# Mutating a minibinder against a HigA family antidote protein

The target is the addiction module antidote protein, HigA family, from Enterobacterales.

Target sequence: MDTIKREPTTVGEMLTEEFLKPLDMSQEFFGQKLGMSRKVINQICTDKRRLTFDEAVNMAILLNTDPDFWINVQAAHDRWQARQEINKRIDNGVQPLFKAAHI

Starting minibinder: SMTIEEYVKEGIEFLRSDNSADFFRLMIKFGRENPDKVDEIVEKLKEALKDDPEAAKVVVNTMSTLNRIFAIIESGMTIEEAMQ

Folding the sequences together gives this model.
Amino acid sequence: MDTIKREPTTVGEMLTEEFLKPLDMSQEFFGQKLGMSRKVINQICTDKRRLTFDEAVNMAILLNTDPDFWINVQAAHDRWQARQEINKRIDNGVQPLFKAAHI
Amino acid sequence: SMTIEEYVKEGIEFLRSDNSADFFRLMIKFGRENPDKVDEIVEKLKEALKDDPEAAKVVVNTMSTLNRIFAIIESGMTIEEAMQ
């Protein structure tokens, strides 16, 4: 079993700890700028909601990050989570169609 | 307190595991603790990653993003102070 040892930073953690808090920006104000309710912003910040493509692009514009920054934050966590999920499903009986050659 | 060499080692580990998010946060932490050494760690990372141009590109992109974010933070503090 090849498991990434540490869970990567989530979108919610990145947004909250490295953007909203340092910029002294409330979830309500951030939501107003994105055209989204504070409830939806809270769901993103608490990792109860995934970013859509449009949301990730809009966040990159508003927060002046590289265009793919939020896509990449979400993807890094997705890659880690996929490894956990695959191991779980194999342990529960899902079988691959083909054996991995090696590696 | 981590040394610059420990930051470089940890940063390379994040980059080689495709974890640019945690690399980004590591660079924020380094810059807060060592604001006068940011150019130095960038050069050390680029040298250590000469054999991995894709990882070296992530270093450059991370620093570009951080420079923009720090500019926003400085502007916010300046704007609020000027409006009082």

All structures and binding effects here are predicted by computer, and none has been measured in a laboratory.

Step 1. We begin with the starting design as the incumbent, our best so far, and make two mutations in its helix 4, p.Arg68Leu and p.Ile72Asn. Arg68 rests against the target's Asn64 and hydrogen-bonds to its backbone, while Ile72 lies on the target's Leu23. The double mutant ranks worse, so we drop it. Leu68 still touches Asn64 but has no side-chain hydrogen bond to offer, and polar Asn72 loses its hold on Leu23. Either loss could be responsible.

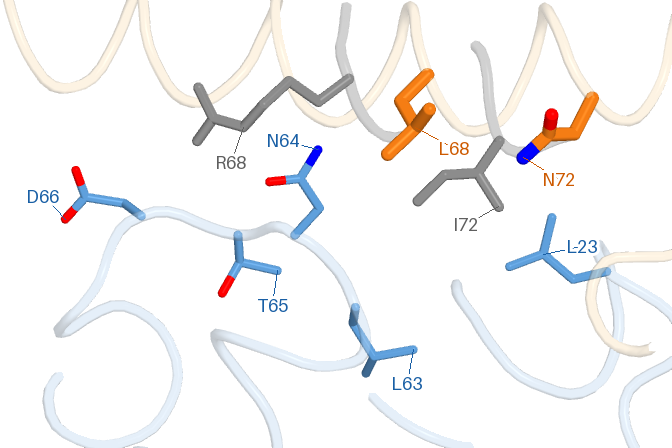
Mutations p.Arg68Leu and p.Ile72Asn near target Leu23 and Asn64, with old side chains in gray, new ones in orange and target residues in blue. These views use one predicted model apiece and draw its polar contacts as dashes; the text follows the consensus of the predictions, so the two can differ.

Step 2. Next comes p.Ser17Ala, in binder helix 1, where the serine has no lasting contact with the target. The result scores level with the incumbent, which stays. Alanine makes no lasting contact either, so the missing hydroxyl probably contributed little.

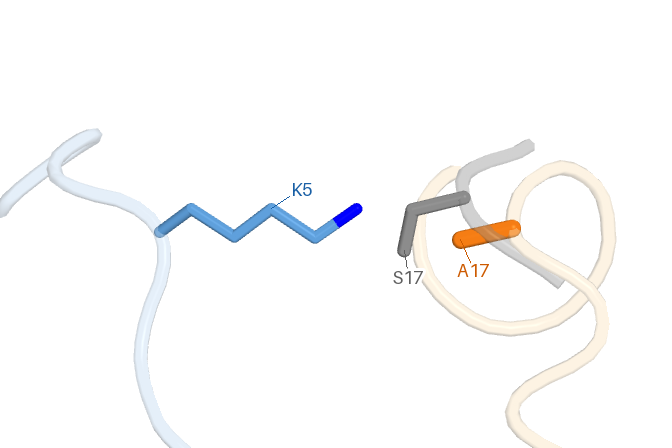
The p.Ser17Ala site, with target Lys5.

Step 3. Now we pair p.Asp22Asn in helix 2 with p.Ile72Leu in helix 4. Asp22 hydrogen-bonds to the side chain and backbone of the target's Thr9, and Ile72 sits on its Leu23. The ranking hardly moves, and neither mutation is kept. Asn22 bonds to the backbone of target Glu7 and Thr9 and touches Pro8, while Leu72 maintains the Leu23 contact. Both replacements seem able to do much the same job as the originals.

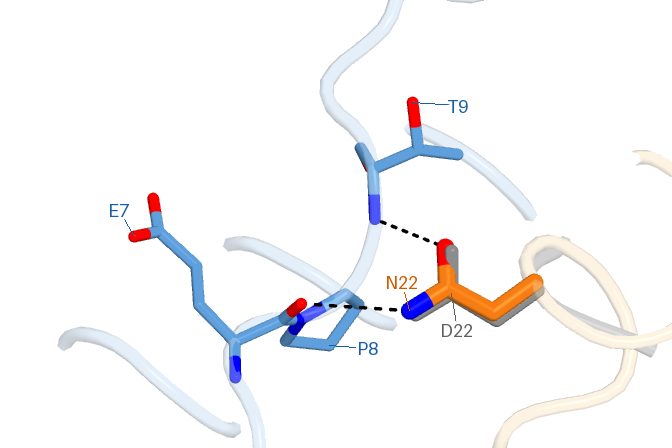
Mutation p.Asp22Asn beside target Glu7, Pro8 and Thr9.

Step 4. With p.Arg25Tyr we change a busy residue in helix 2. Arg25 forms salt bridges with the target's Glu13 and Glu18, hydrogen-bonds to Thr9 and lies along Met14. This variant is expected to be a far weaker binder and is discarded. The prediction cannot settle on a reliable binding position, so we have no new contacts to inspect. A rigid, uncharged ring is presumably a poor substitute for a flexible cation between acidic side chains.

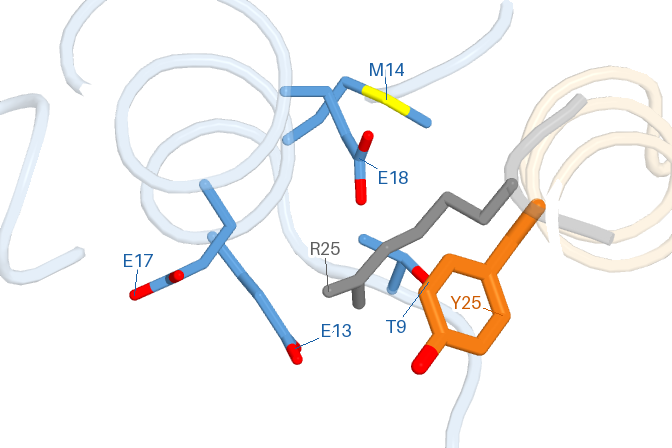
Mutation p.Arg25Tyr with target Thr9, Glu13, Met14 and Glu18.

Step 5. Here p.Asn19Lys, in the loop before helix 2, comes with p.Phe24Glu, in the helix itself. Asn19 only grazes the target's Pro8 and Ala76, whereas Phe24 nestles against its Met14, Phe19 and Phe69. The pair scores far below the incumbent, and we leave it behind. Lys19 reaches target Pro8 and the backbone of Arg6, but Glu24 retains only Phe69. Putting a charge into that hydrophobic patch is the likelier cause, although this step does not separate the mutations.

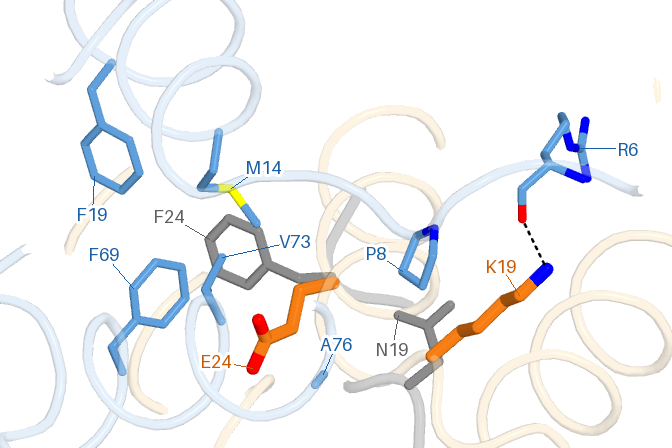
Mutations p.Phe24Glu and p.Asn19Lys among target Arg6, Pro8, Met14, Phe19 and Phe69.

Step 6. We return to the arginine that spans target Thr9, Glu13, Met14 and Glu18, this time with p.Arg25Lys. The variant ranks far worse, and arginine stays. Lysine preserves the salt bridge to Glu13 and nothing else. Positive charge alone appears insufficient: arginine's broad guanidinium group can engage several partners at once, which lysine's amine fails to do here.

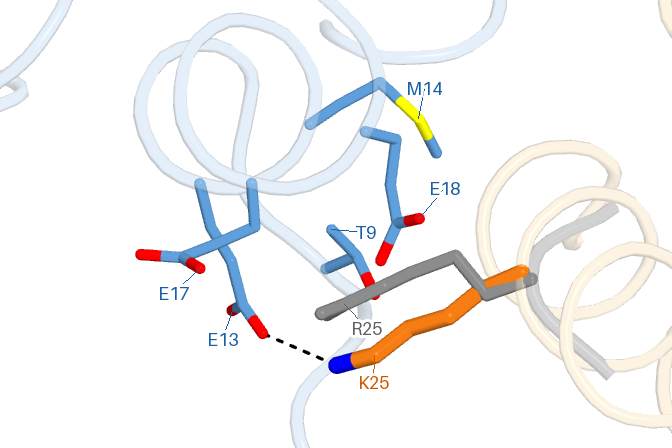
Mutation p.Arg25Lys facing target Thr9, Glu13, Met14 and Glu18.

Step 7. In p.Ala21Gly we remove a helix 2 methyl group that presses on the target's Val73. The design is expected to be a stronger binder, and it becomes the incumbent. Gly21 merely brushes target Met14, Phe69 and Val73, while the binder's Asn19 now settles against target Ala76. Glycine usually costs a helix some stability, but space may be so tight here that removing the methyl lets the surrounding residues fit better.

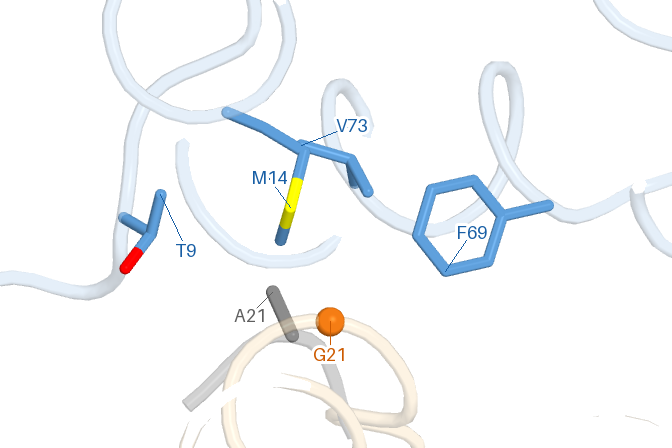
Mutation p.Ala21Gly opposite target Met14, Phe69 and Val73.

Step 8. One position earlier in helix 2, we make p.Ser20Arg. The serine has only glancing contact with the target's Phe69 and Asn72. The mutant scores above the incumbent and replaces it, with Gly21 carried along. Arg20 forms a salt bridge with target Asp68 and meets Asn72 through packing and a backbone hydrogen bond. The binder's Asp18 also gains hydrogen bonds to Asn72 and a salt bridge with target Arg79. The long cation probably helps both by reaching an acidic partner and by steadying the neighboring loop.

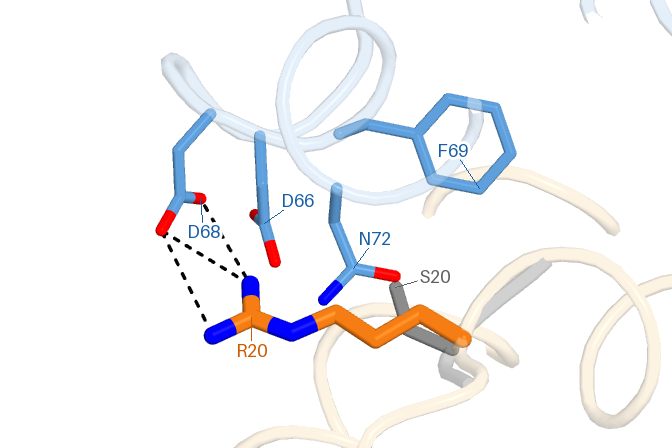
Mutation p.Ser20Arg with target Asp66, Asp68, Phe69 and Asn72.

Step 9. Now p.Arg25Met puts a long, neutral side chain in place of the arginine that engages target Thr9, Glu13, Met14 and Glu18. We get a design that is expected to be a much weaker binder, and we reject it. Methionine still lies against Met14 and Glu18, but the salt bridges and the Thr9 hydrogen bond are gone. Taken with tyrosine and lysine, this suggests that the site needs arginine's charge, reach and hydrogen bonding together.

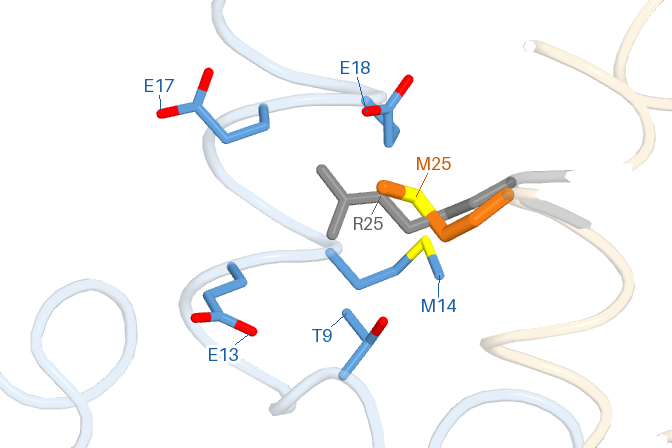
Mutation p.Arg25Met among target Thr9, Glu13, Met14 and Glu18.

Step 10. We move to the binder's loop for p.Asp18Leu. Asp18 hydrogen-bonds to the target's Asn72 and Arg79 and pairs with the latter's charge. The mutant ranks worse, so aspartate remains. Leu18 keeps only a backbone hydrogen bond with Arg79, and the binder's Arg20 loses its own bond to Asn72. A hydrocarbon side chain apparently cannot support this polar network.

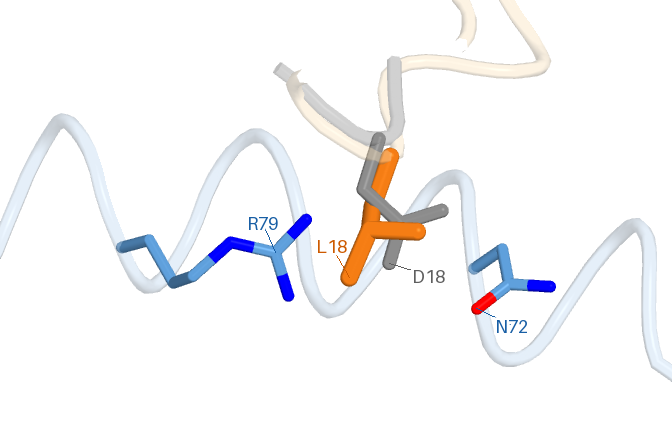
Mutation p.Asp18Leu beside target Asn72 and Arg79.

Step 11. We try p.Ser17Ala again, now on an incumbent whose serine just reaches the target's Arg79. The two designs rank about equally, and we keep serine. Ala17 makes a backbone hydrogen bond with Arg79, which needs no particular side chain and seems to add little.

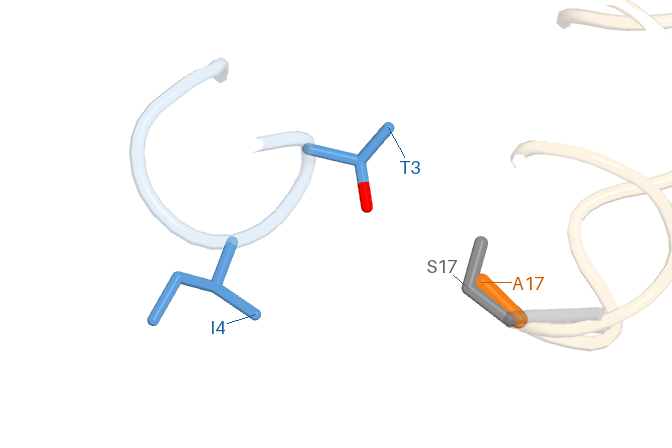
The p.Ser17Ala site, with target Thr3 and Ile4.

Step 12. Near the start of binder helix 1, p.Ile4Glu replaces a residue with no stable target contact. The variant scores on a par with the incumbent and is not adopted. Glu4 also stays clear of the target, which probably explains why so large a chemical change passes unnoticed.

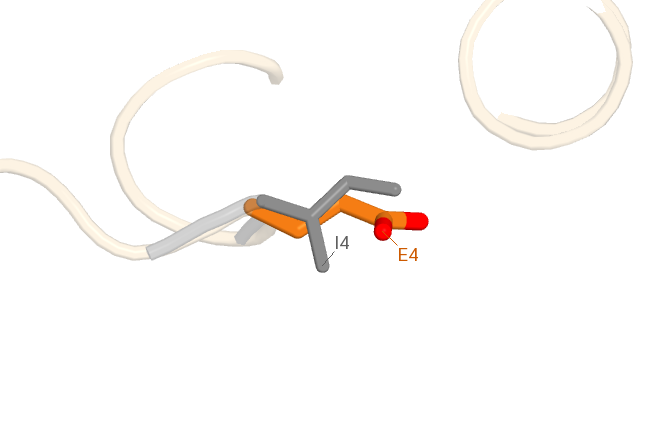
The p.Ile4Glu site, with no target residue close enough to be drawn.

Step 13. This step combines p.Ile28Ala in helix 2 with p.Asn67Arg in helix 4. Ile28 leans on the target's Glu18, and Asn67 has no regular partner on the target. Together they rank better, and both join Arg20 and Gly21 in the new incumbent. Ala28 scarcely reaches Glu18, but the binder's Phe24 now touches that glutamate and its Arg32 forms a salt bridge with it. At target Asn64, binder Thr65 takes over the backbone hydrogen bond from Arg68, while Arg67 makes no steady contact. Trimming the isoleucine may open access to Glu18, though we cannot credit either mutation alone.

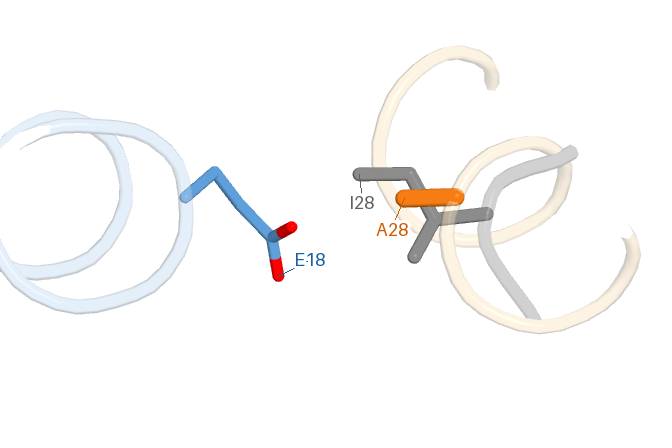
Mutation p.Ile28Ala next to target Glu18.

Step 14. With p.Asp18Pro we revisit the loop aspartate that holds target Asn72 and Arg79. The design scores below the incumbent and is set aside. Proline retains just the backbone bond with Arg79. The binder's Arg20 also loses the salt bridges it now makes with target Asp66 and Asp68, along with its contact with Phe69. As with leucine, the damage extends to position 20, suggesting that Asp18 helps organize this stretch of the binder.

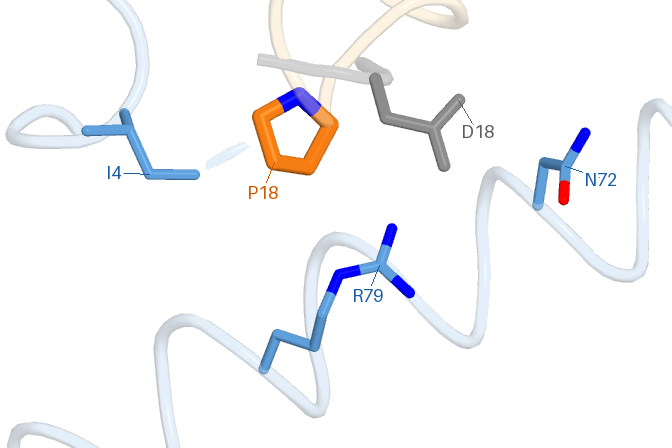
Mutation p.Asp18Pro with target Ile4, Asn72 and Arg79.

Step 15. Next is p.Gly21Leu in helix 2, where glycine lightly touches the target's Met14, Phe69, Asn72 and Val73. A far weaker binder is expected, and glycine stays. Leucine does pack against Met14, Phe69 and Val73, but the binder shifts on the target, and its Asp18 loses the hydrogen bonds to target Asn72 and Arg79. Glycine leads alanine, and leucine falls far behind glycine, so bulk here probably obstructs close approach.

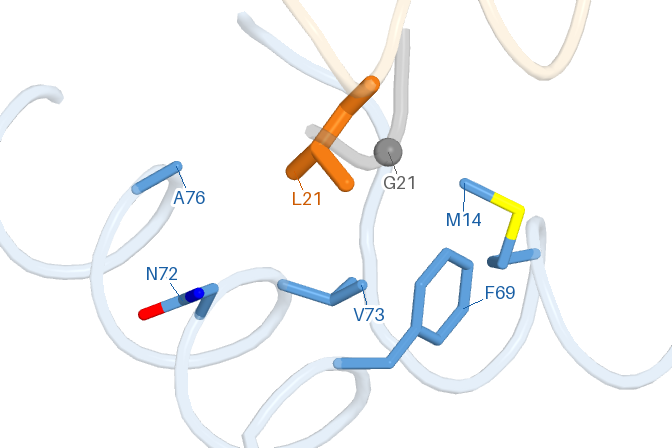
Mutation p.Gly21Leu against target Met14, Phe69, Asn72 and Val73.

Step 16. In the loop, p.Asn19His replaces a residue that skims the target's Pro8, Asn72 and Ala76. The ranking is essentially unchanged, as is the incumbent. His19 hydrogen-bonds to target Asp2 and touches Ile4, Pro8 and Ala76. Meanwhile binder Asp18 loses its salt bridge with Arg79, and binder Asp22 its bond to the Thr9 side chain. The gains and losses may simply cancel.

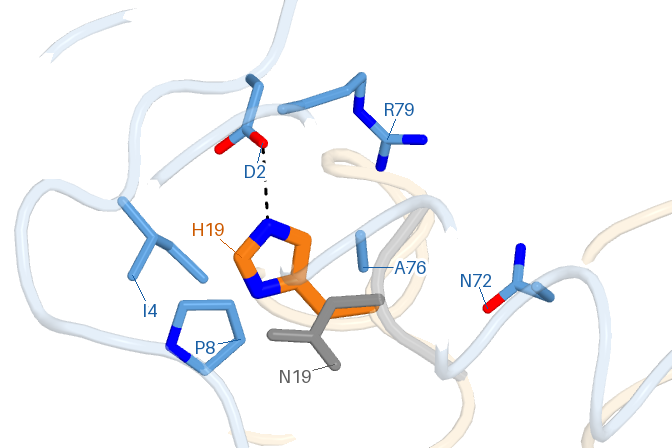
Mutation p.Asn19His among target Asp2, Ile4, Pro8 and Ala76.

Step 17. At the same asparagine, lightly touching target Pro8, Asn72 and Ala76, we make p.Asn19Leu. It scores about the same, so we retain asparagine. Leucine rests on Pro8, and binder Asp22 again gives up its bond to the side chain of target Thr9. This position seems to accept quite different chemistries without profiting from them.

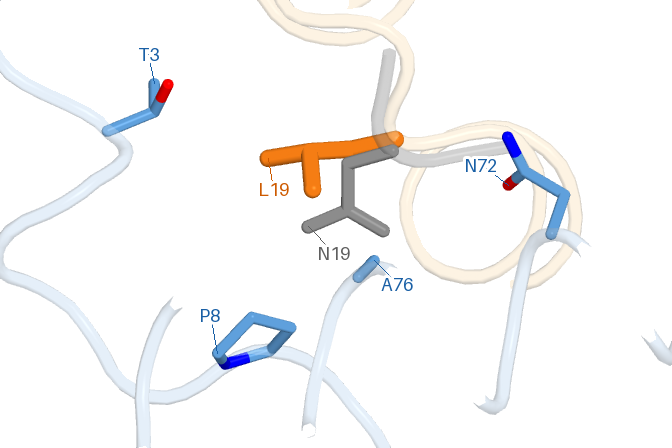
Mutation p.Asn19Leu near target Pro8, Asn72 and Ala76.

Step 18. In helix 4, p.Ile73Gln changes a residue that lies on the target's Pro22. The mutant is expected to be neither a stronger nor a weaker binder, and the incumbent holds. Glutamine also contacts Pro22, perhaps because its methylene groups supply all the nonpolar surface needed there.

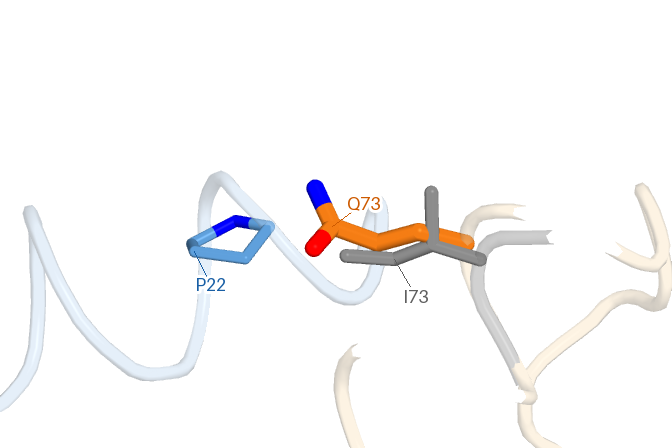
Mutation p.Ile73Gln against target Pro22.

Step 19. In helix 5, p.Met83Ile replaces a methionine that makes only faint contact with the target's Phe29. The design ranks alongside the incumbent and is not carried forward. Isoleucine brushes target Phe29 and Lys33, probably too lightly to matter.

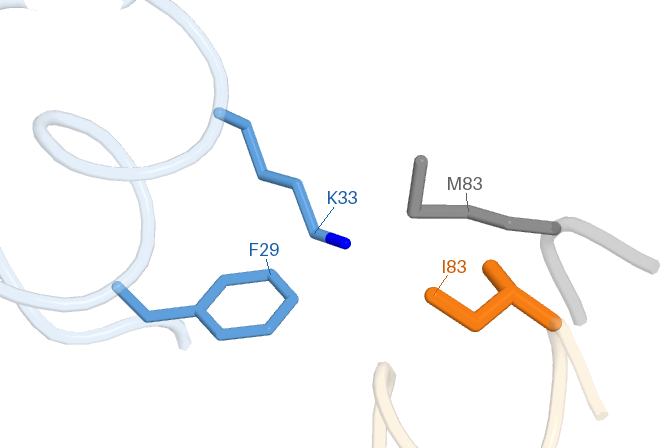
Mutation p.Met83Ile near target Phe29 and Lys33.

The best design overall is therefore the one from step 13, carrying p.Ser20Arg, p.Ala21Gly, p.Ile28Ala and p.Asn67Arg. It ranks far better than the starting design, and its interface is predicted with confidence.

Final minibinder: SMTIEEYVKEGIEFLRSDNRGDFFRLMAKFGRENPDKVDEIVEKLKEALKDDPEAAKVVVNTMSTLRRIFAIIESGMTIEEAMQ

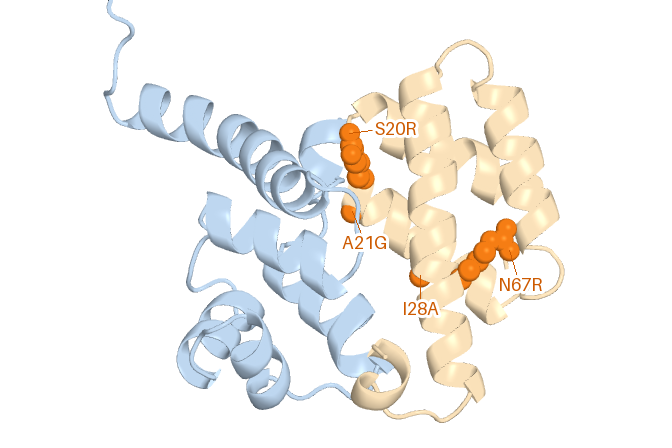
The whole final complex, with the target in pale blue, the binder in pale orange and side chains that differ from the start as orange spheres.

So what does this target want from a binder? The predictions favor arginines on helix 2 facing its acidic patches. Binder Arg25, between target Glu13 and Glu18, is the clearest requirement, since tyrosine, lysine and methionine all fall far short. Binder Arg20 meets target Asp66 and Asp68, and binder Arg32 reaches Glu18 in the design with alanine at 28. In the loop, aspartate at binder position 18 is preferred for target Asn72 and Arg79, while position 22 appears to accept aspartate or asparagine for bonding to Thr9.

Among these polar contacts, the predictions favor glycine at binder position 21 and appear to favor phenylalanine at 24, against target Phe19 and Phe69. The binder's Ile69, Ile72 and Ile79 cover target Leu23, with leucine apparently acceptable at 72. Binder positions 4, 17, 19, 73 and 83 tolerate the single substitutions tried. The predictions argue against replacing Arg25, adding bulk at 21, or putting leucine or proline at 18. More tentatively, because the evidence comes from paired mutations, they also argue against a charge at 24 or a small polar residue at 72.